Interviewer: The target is a DUF5783 family protein from Halobacteria, possibly a single domain of it: MATFDPEKFEDKYVHYFPELQRAYKNAFNRINEQYDSTLVHAIDQQVLNESEPFYEEGEFRIELPDDPYDRITGVVVEEEQFETVLEAHIEAIEAELERVFNI

The starting binder is a nanobody, numbered sequentially along its chain: QVQLAESGGGLVQPGGSLRLSCSASGGTSSLIIMGWYRQAPGKQRELVASIRIKVPSRTNYADSVKGRFTISRDNVEKRVYLEMNNLKPEDTAVYYCNAGTLTSSYWGQGTQVTVSS

Modelled complex:
């Protein structure tokens, strides 16, 4: 497992793409066990697939695409429920990024 | 769903050259990375080269191929090339095109490259 280098994370897709994919997959699996699977799949494929991970000031942050609720199709969900599950999913990704990179 | 098509493999003598091509079709708008992996008999699949699809394009190479292989892309279509020069017997493997999003990986069926006298 490679030592995490924050300067390399500025070009993260070249240096760390497998690690990023692993973190997103692990987070998906965890959230999928805790919340409605149809909604979690939709969030994963229609919102988070177009997100971007950043590392700033010692922390990971996930930047969402524009209008995330409006991107959801194939599931009926109230906006408040969507936001609750999305936030939990984002927190899981951030936790998995720390775990995958050992920080 | 993304489909990948590889071409360009074959048999070549040591010191020779080959050019591999891979095109991606289907739902390609979220692709971030395309590249090439290889697997020799009895070994694990390993990264050969990758390229970020979004501009500016950035490349990454395995140490064993730096200076000999060049990855490039078509700016308009989701297509990548691997120019392989000064080929060595240890480059013999099945070469797989790979494309990825943050949530998904897609693989081609592979193309054989054989470097032998």
């Amino acid at each position: 497992m490679a030592t995490f280098d924050p300067e390399k994370f500025e070009d993260k897709y070249v240096h760390y793409f497998p690690e990023l994919q692993r973190a997103y997959k692990n987070a998906f699996n965890r959230i999928n066990e805790q919340y409605d699977s149809t909604l979690v799949h939709a969030i994963d494929q229609q919102v988070l697939n177009e997100s971007e991970p950043f590392y700033e000031e010692g922390e990971f942050r996930i930047e969402l695409p524009d209008d995330p609720y409006d991107r959801i199709t194939g599931v009926v969900v109230e906006e408040e429920q969507f936001e609750t599950v999305l936030e939990a999913h984002i927190e899981a990704i951030e936790a998995e990024l720390e775990r995958v990179f050992n920080i | 769903q993304v489909q990948l098509a590889e071409s360009g493999g074959g048999l070549v003598q040591p010191g020779g050259s080959l050019r591999l091509s891979c095109s991606a079709s289907g739902g390609t708008s979220s692709l971030i990375i395309m590249g090439w992996y290889r697997q020799a008999p009895g070994k694990q699949r390993e990264l050969v080269a990758s390229i970020r699809i979004k501009v500016p394009s950035r490349t990454n190479y395995a140490d064993s191929v730096k200076g000999r292989f060049t990855i490039s892309r078509d700016n308009v279509e989701k297509r990548v090339y691997l120019e392989m020069n000064n080929l060595k017997p240890e480059d013999t493997a099945v070469y797989y095109c790979n494309a990825g999003t943050l949530t998904s990986s897609y693989w081609g069926q592979g193309t054989q490259v054989t470097v032998s006298s």

Where do they meet?

Designer: On a mostly helical surface. The binder's CDR1 lies against target Tyr13 and Phe17 and reaches Asn49 and Glu50. CDR2 meets Asp11, Tyr13 and Val14, while CDR3 touches Leu20, Gln21, Tyr24, Asp44, Gln45 and Asn49. All structures and outcomes here are a model's predictions, plausible but never measured. Each variant is compared with the parent, the best design so far.

Interviewer: Binder Thr103, in CDR3, rests on target Asp44 and Asn49 and hydrogen-bonds to Gln45 and Asn49. What does Thr103→Asn do?

Designer: It is predicted to destabilize the complex. Asn bonds to Asp44, but the Gln45 and Asn49 bonds go, as does binder Thr101's bond to Asn49. Threonine's branched shape may fit better.

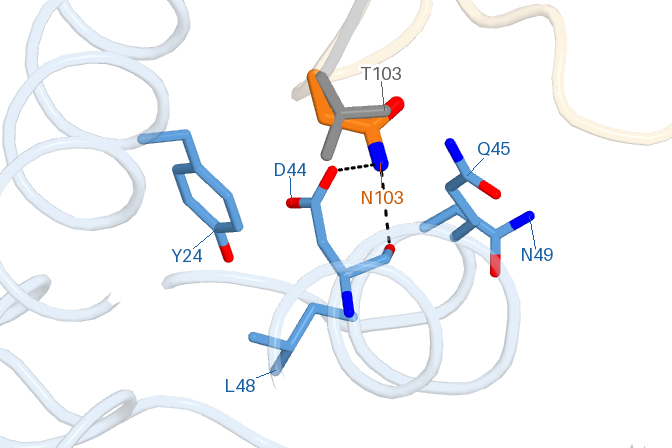
Thr103→Asn near Asp44, Gln45 and Asn49, with the old side chain gray, the new one orange and target residues blue. These views use one predicted model apiece and draw its polar contacts as dashes; the description keeps to bonds found in a majority of the models.

Interviewer: Its neighbor Leu102 packs against target Leu20 and Tyr24. What about Leu102→Tyr?

Designer: Predicted stability is about the same, so Leu stays. The ring gives up Leu20, keeps Tyr24, reaches Asn49 and Pro53, and hydrogen-bonds to Tyr13 and the Ser51 backbone. Binder Lys54 gains a salt bridge to Glu50, but losses elsewhere, including Thr101's bond to Asn49, may cancel the gains.

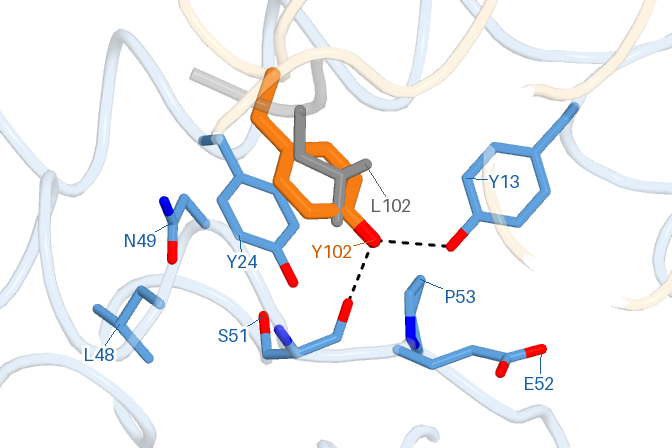
Leu102→Tyr among target Tyr13, Tyr24, Asn49, Ser51 and Pro53.

Interviewer: In CDR1, Ser30 hydrogen-bonds to target Asn49 and Glu50. And Ser30→Thr?

Designer: The model sees no real change. Thr keeps the Asn49 bond and leans on Glu50 instead of bonding to it, apparently an even trade.

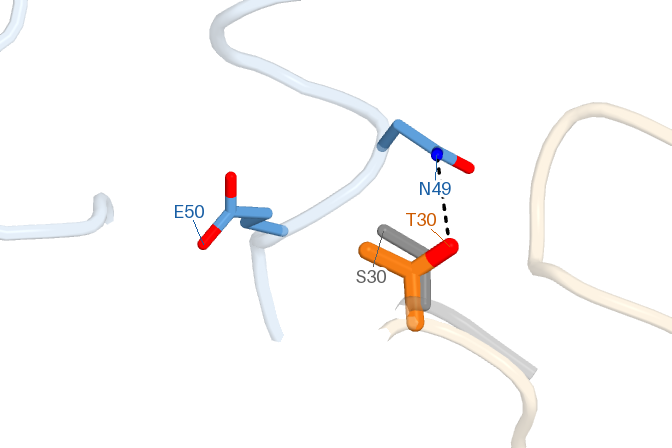
Ser30→Thr beside target Asn49 and Glu50.

Interviewer: How does Leu102→Gln fare, at the spot against Leu20 and Tyr24?

Designer: The prediction is a less stable complex. Gln holds Tyr24 but loses Leu20, and binder Arg58 loses packing on Asp11 and Val14. A polar amide probably suits this greasy patch poorly.

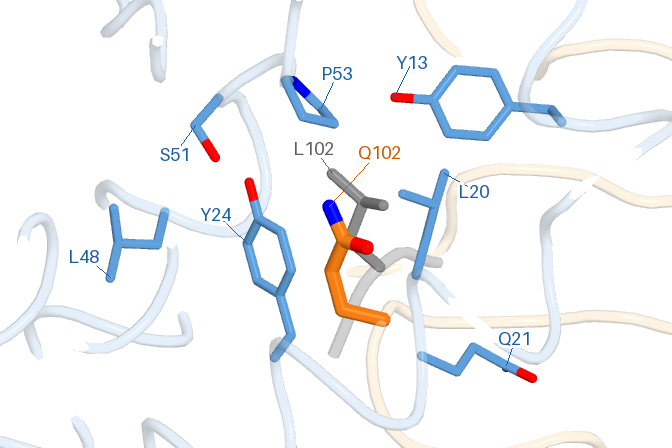
Leu102→Gln near target Leu20, Gln21 and Tyr24.

Interviewer: What if Thr103→Phe replaces the threonine beside Asp44, Gln45 and Asn49?

Designer: That is predicted to destabilize the complex severely. No reliable bound arrangement emerges, so there are no contacts to read. The ring may simply be too large.

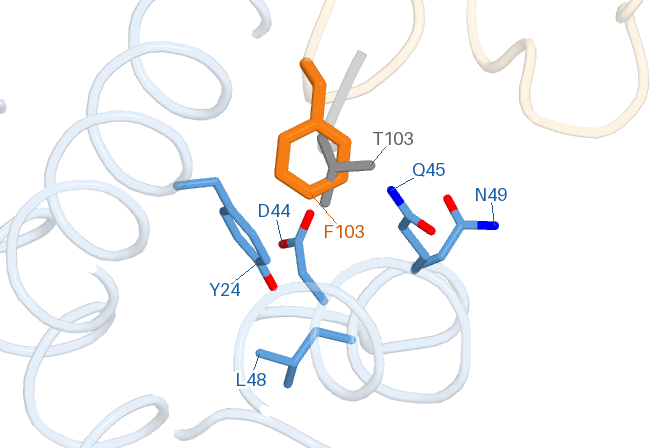
Thr103→Phe with target Asp44, Gln45 and Asn49.

Interviewer: And Ser30→Gln, replacing the hydroxyl that bonds to Asn49 and Glu50?

Designer: Computed stability hardly moves, and Ser stays. Gln lies against both residues without bonding to either, suggesting that those bonds contribute little.

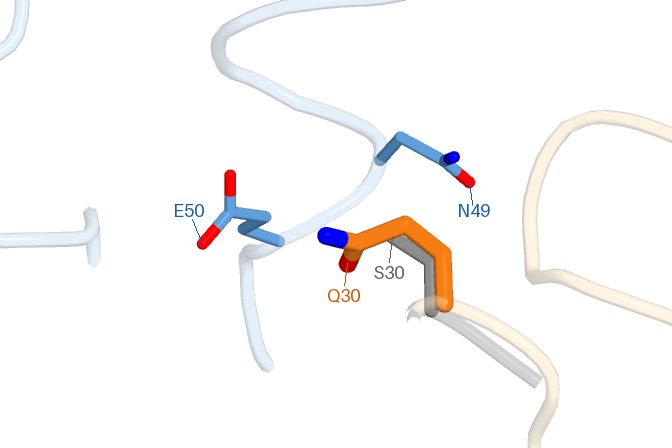
Ser30→Gln beside target Asn49 and Glu50.

Interviewer: Thr103→Val swaps the hydroxyl at the Gln45 and Asn49 contact for a methyl. What follows?

Designer: It is predicted to stabilize the complex, and this variant becomes the parent. Val still packs on Asp44 and Asn49, without side-chain hydrogen bonds. Given Asn and Phe, a compact, branched shape seems to matter most. The hydroxyl's bonds may not have repaid the cost of shedding water.

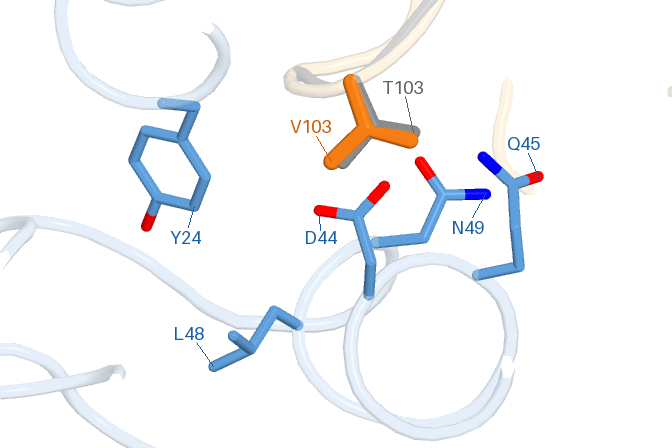
Thr103→Val against target Asp44 and Asn49.

Interviewer: CDR1's Ile32 sits on target Tyr13 and Phe17. What comes of Ile32→Phe?

Designer: A large predicted destabilization, with no trustworthy placement of the binder. There may be no room for another ring against those aromatics.

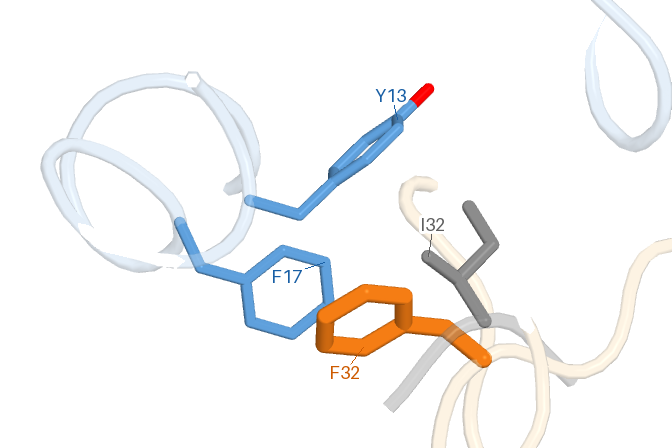
Ile32→Phe next to target Tyr13 and Phe17.

Interviewer: CDR2's Arg52 started with a salt bridge to target Asp11, but in this parent it just packs on Tyr13. What about Arg52→Val?

Designer: The edit is predicted to stabilize the complex greatly, and it is carried forward. Val covers both Tyr13 and Val14. Elsewhere, binder Ser30 gains packing on Asn49 and Ile33 leaves Tyr13. A compact hydrophobic group likely suits this nonpolar spot better than a long, flexible, charged one.

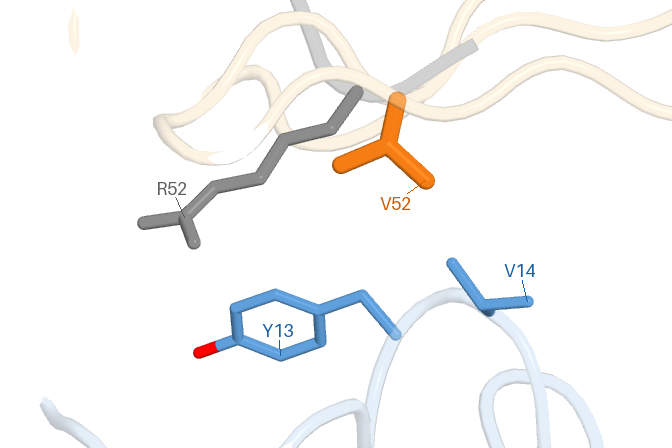
Arg52→Val against target Tyr13 and Val14.

Interviewer: Binder Ile33, in CDR1, touches target Phe17. Does Ile33→Val matter?

Designer: Not appreciably for predicted stability, so Ile remains. Val still reaches Phe17, which suggests that the extra carbon is dispensable.

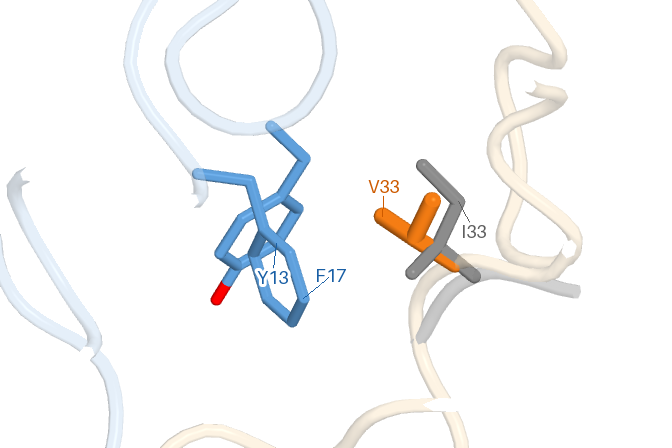
Ile33→Val near target Tyr13 and Phe17.

Interviewer: CDR3's Thr101 bonds to target Gln21 through its backbone, and both bonds to and packs on Asn49. What does Thr101→Val do?

Designer: This one is predicted to destabilize the complex. The Gln21 bond and the packing survive, but the bond to Asn49 goes, even though the backbones of binder Leu102 and Val103 gain bonds to it. Unlike at 103, the hydroxyl here appears to earn its place.

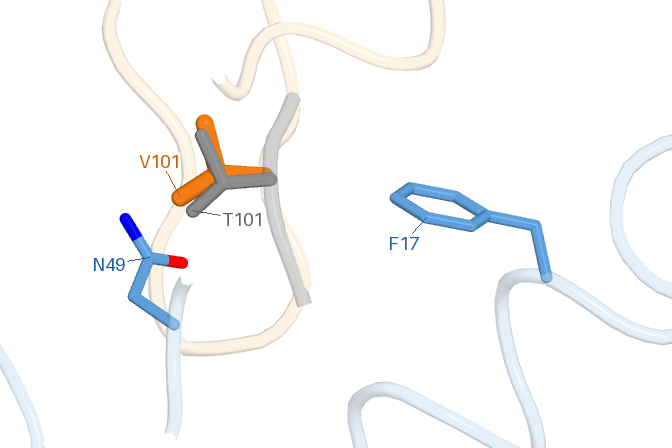
Thr101→Val near target Phe17 and Asn49.

Interviewer: Ser57, in CDR2, has no lasting contact with the target. And Ser57→Val?

Designer: The prediction is essentially unchanged. Val finds no steady partner either, and Ser is kept.

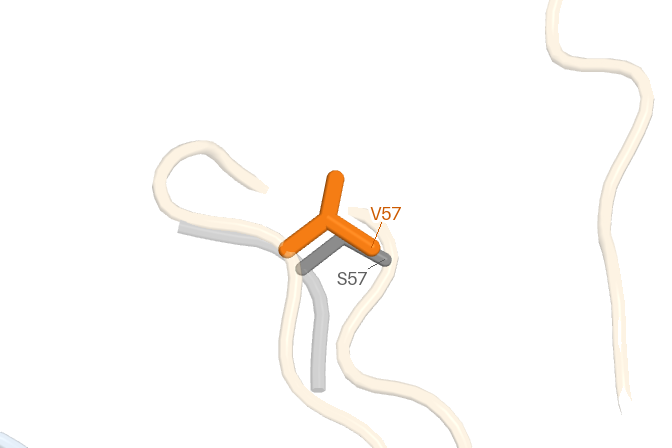
Ser57→Val, with no target residue close enough to draw.

Interviewer: Binder Val52 now covers Tyr13 and Val14. How about Val52→Ala?

Designer: Modelled stability falls. Ala loses Tyr13 and only grazes Val14. So Val's advantage probably comes from filling that space, beyond merely removing arginine.

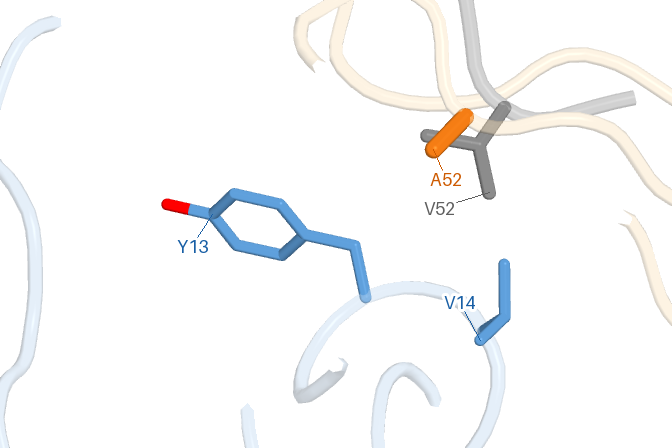
Val52→Ala near target Tyr13 and Val14.

Interviewer: Gly100, in CDR3, just brushes target Phe17 and Gln21. What happens with Gly100→Thr?

Designer: The complex is predicted to be destabilized. Thr packs on Phe17, as does binder Leu102, but Ser104 and Ser105 lose their bonds to Gln21, and Val52 leaves Val14. The added bulk seems to shift the loop.

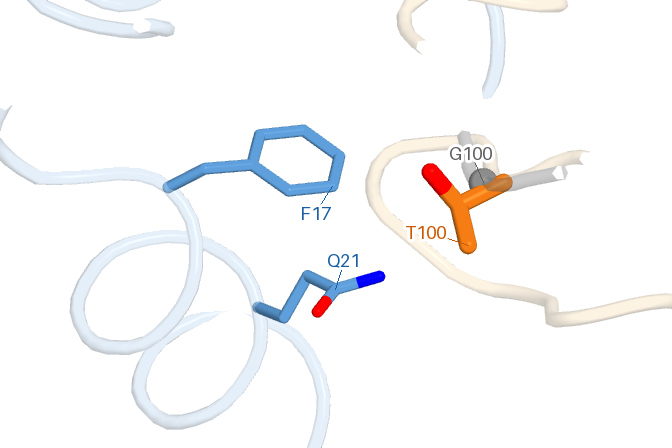
Gly100→Thr beside target Phe17 and Gln21.

Interviewer: CDR2's Arg58 forms a salt bridge with target Asp11 and packs on Val14. What about Arg58→Gly?

Designer: It is predicted to stabilize the complex, giving a new parent. Gly scarcely meets Val14, but binder Ser57 now bonds to Asp11, and framework Asn60 regains its bond to the Val14 backbone. Glycine may let the loop settle differently, outweighing the salt bridge.

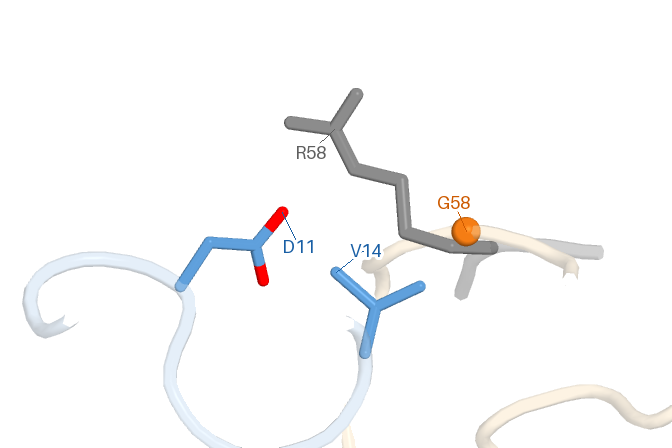
Arg58→Gly near target Asp11 and Val14.

Interviewer: CDR3's Ser105 hydrogen-bonds to target Gln21. And Ser105→Arg?

Designer: Destabilization is the prediction. Arg keeps that bond and adds packing on Gln21, while binder Ser57 loses its bond to Asp11. The local contacts don't explain the result.

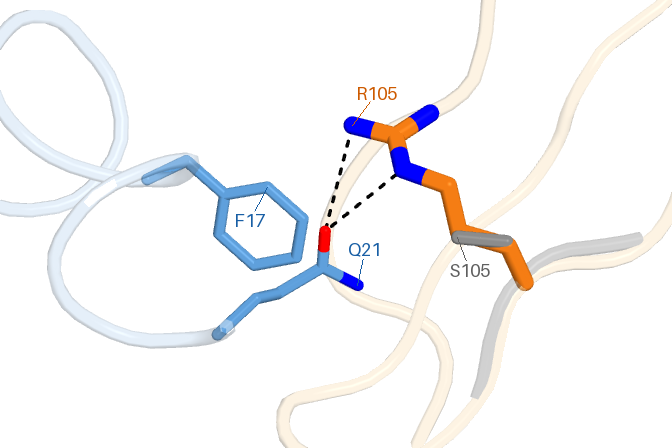
Ser105→Arg near target Phe17 and Gln21.

Interviewer: What does Leu102→Pro do to the residue lying on Leu20 and Tyr24?

Designer: It is predicted to destabilize the complex. Pro touches Tyr24 and Asn49 but misses Leu20. Tyr, Gln and Pro all lose Leu20, and perhaps only Tyr adds enough to compensate.

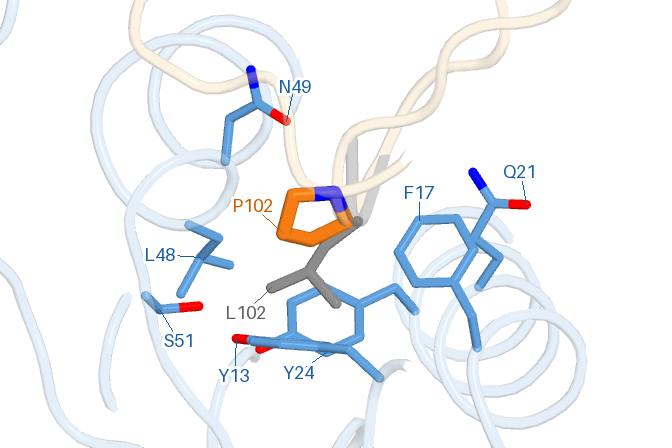
Leu102→Pro near target Tyr24 and Asn49.

Interviewer: And Thr101→Ser, at the residue bonded to Gln21 and Asn49?

Designer: Stability is predicted to hold level, so Thr stays. Ser keeps both bonds without the packing on Asn49, and binder Ser29 gains a bond to Glu50. Together with Val, this points to the hydroxyl mattering more than the methyl.

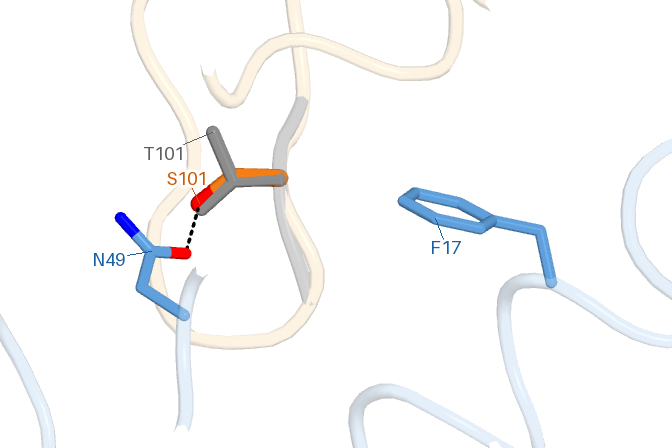
Thr101→Ser near target Phe17 and Asn49.

Interviewer: How does Ser105→Asn fare in place of the serine bonded to Gln21?

Designer: It is neutral in the prediction and isn't adopted. Asn preserves the bond, so a small polar side chain seems sufficient.

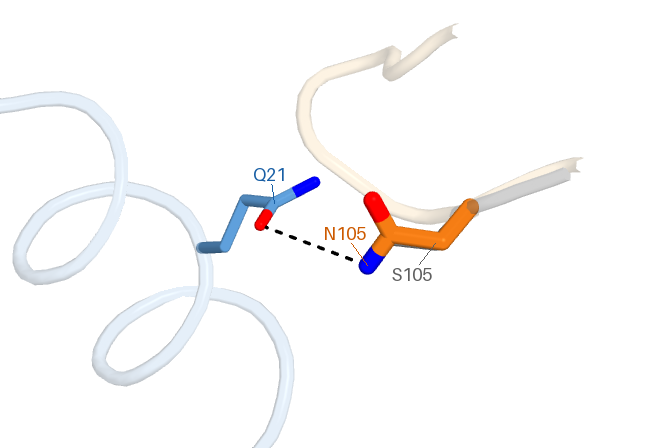
Ser105→Asn beside target Gln21.

Interviewer: Which design comes out best overall?

Designer: The one carrying Arg52→Val/Arg58→Gly/Thr103→Val. It is predicted to form a far more stable complex than the start, with a confidently modelled interface. Its sequence is: QVQLAESGGGLVQPGGSLRLSCSASGGTSSLIIMGWYRQAPGKQRELVASIVIKVPSGTNYADSVKGRFTISRDNVEKRVYLEMNNLKPEDTAVYYCNAGTLVSSYWGQGTQVTVSS

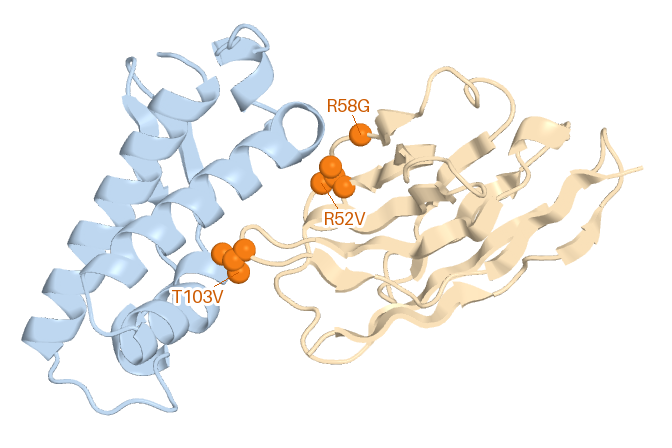
The whole final complex, with the target pale blue, the binder pale orange and side chains that differ from the start as orange spheres.

Interviewer: So what does this target want from a binder?

Designer: The predictions favor well-fitted aliphatic side chains. On the binder, that means Ile32 and Ile or Val at 33 against the target's Tyr13 and Phe17 patch, Val52 on Tyr13 and Val14, Leu102 on Leu20 and Tyr24, and Val103 on Asp44 and Asn49. Tyr is also tolerated at 102.

For polar contacts, they favor a hydroxyl at 101 for target Asn49 and a small polar residue at 105 for Gln21, which the backbones of 101 and 104 also hold. Glycine is preferred at 100, and at 58, where it accompanies bonds from Ser57 to Asp11 and Asn60 to the Val14 backbone. Position 30 is forgiving.

They disfavor Phe at 32 or 103 most strongly, along with Arg at 52, 58 or 105, Ala at 52, Thr at 100, Val at 101, Gln or Pro at 102, and Asn at 103. On this surface, good fit is predicted to count for more than adding bulk or charge.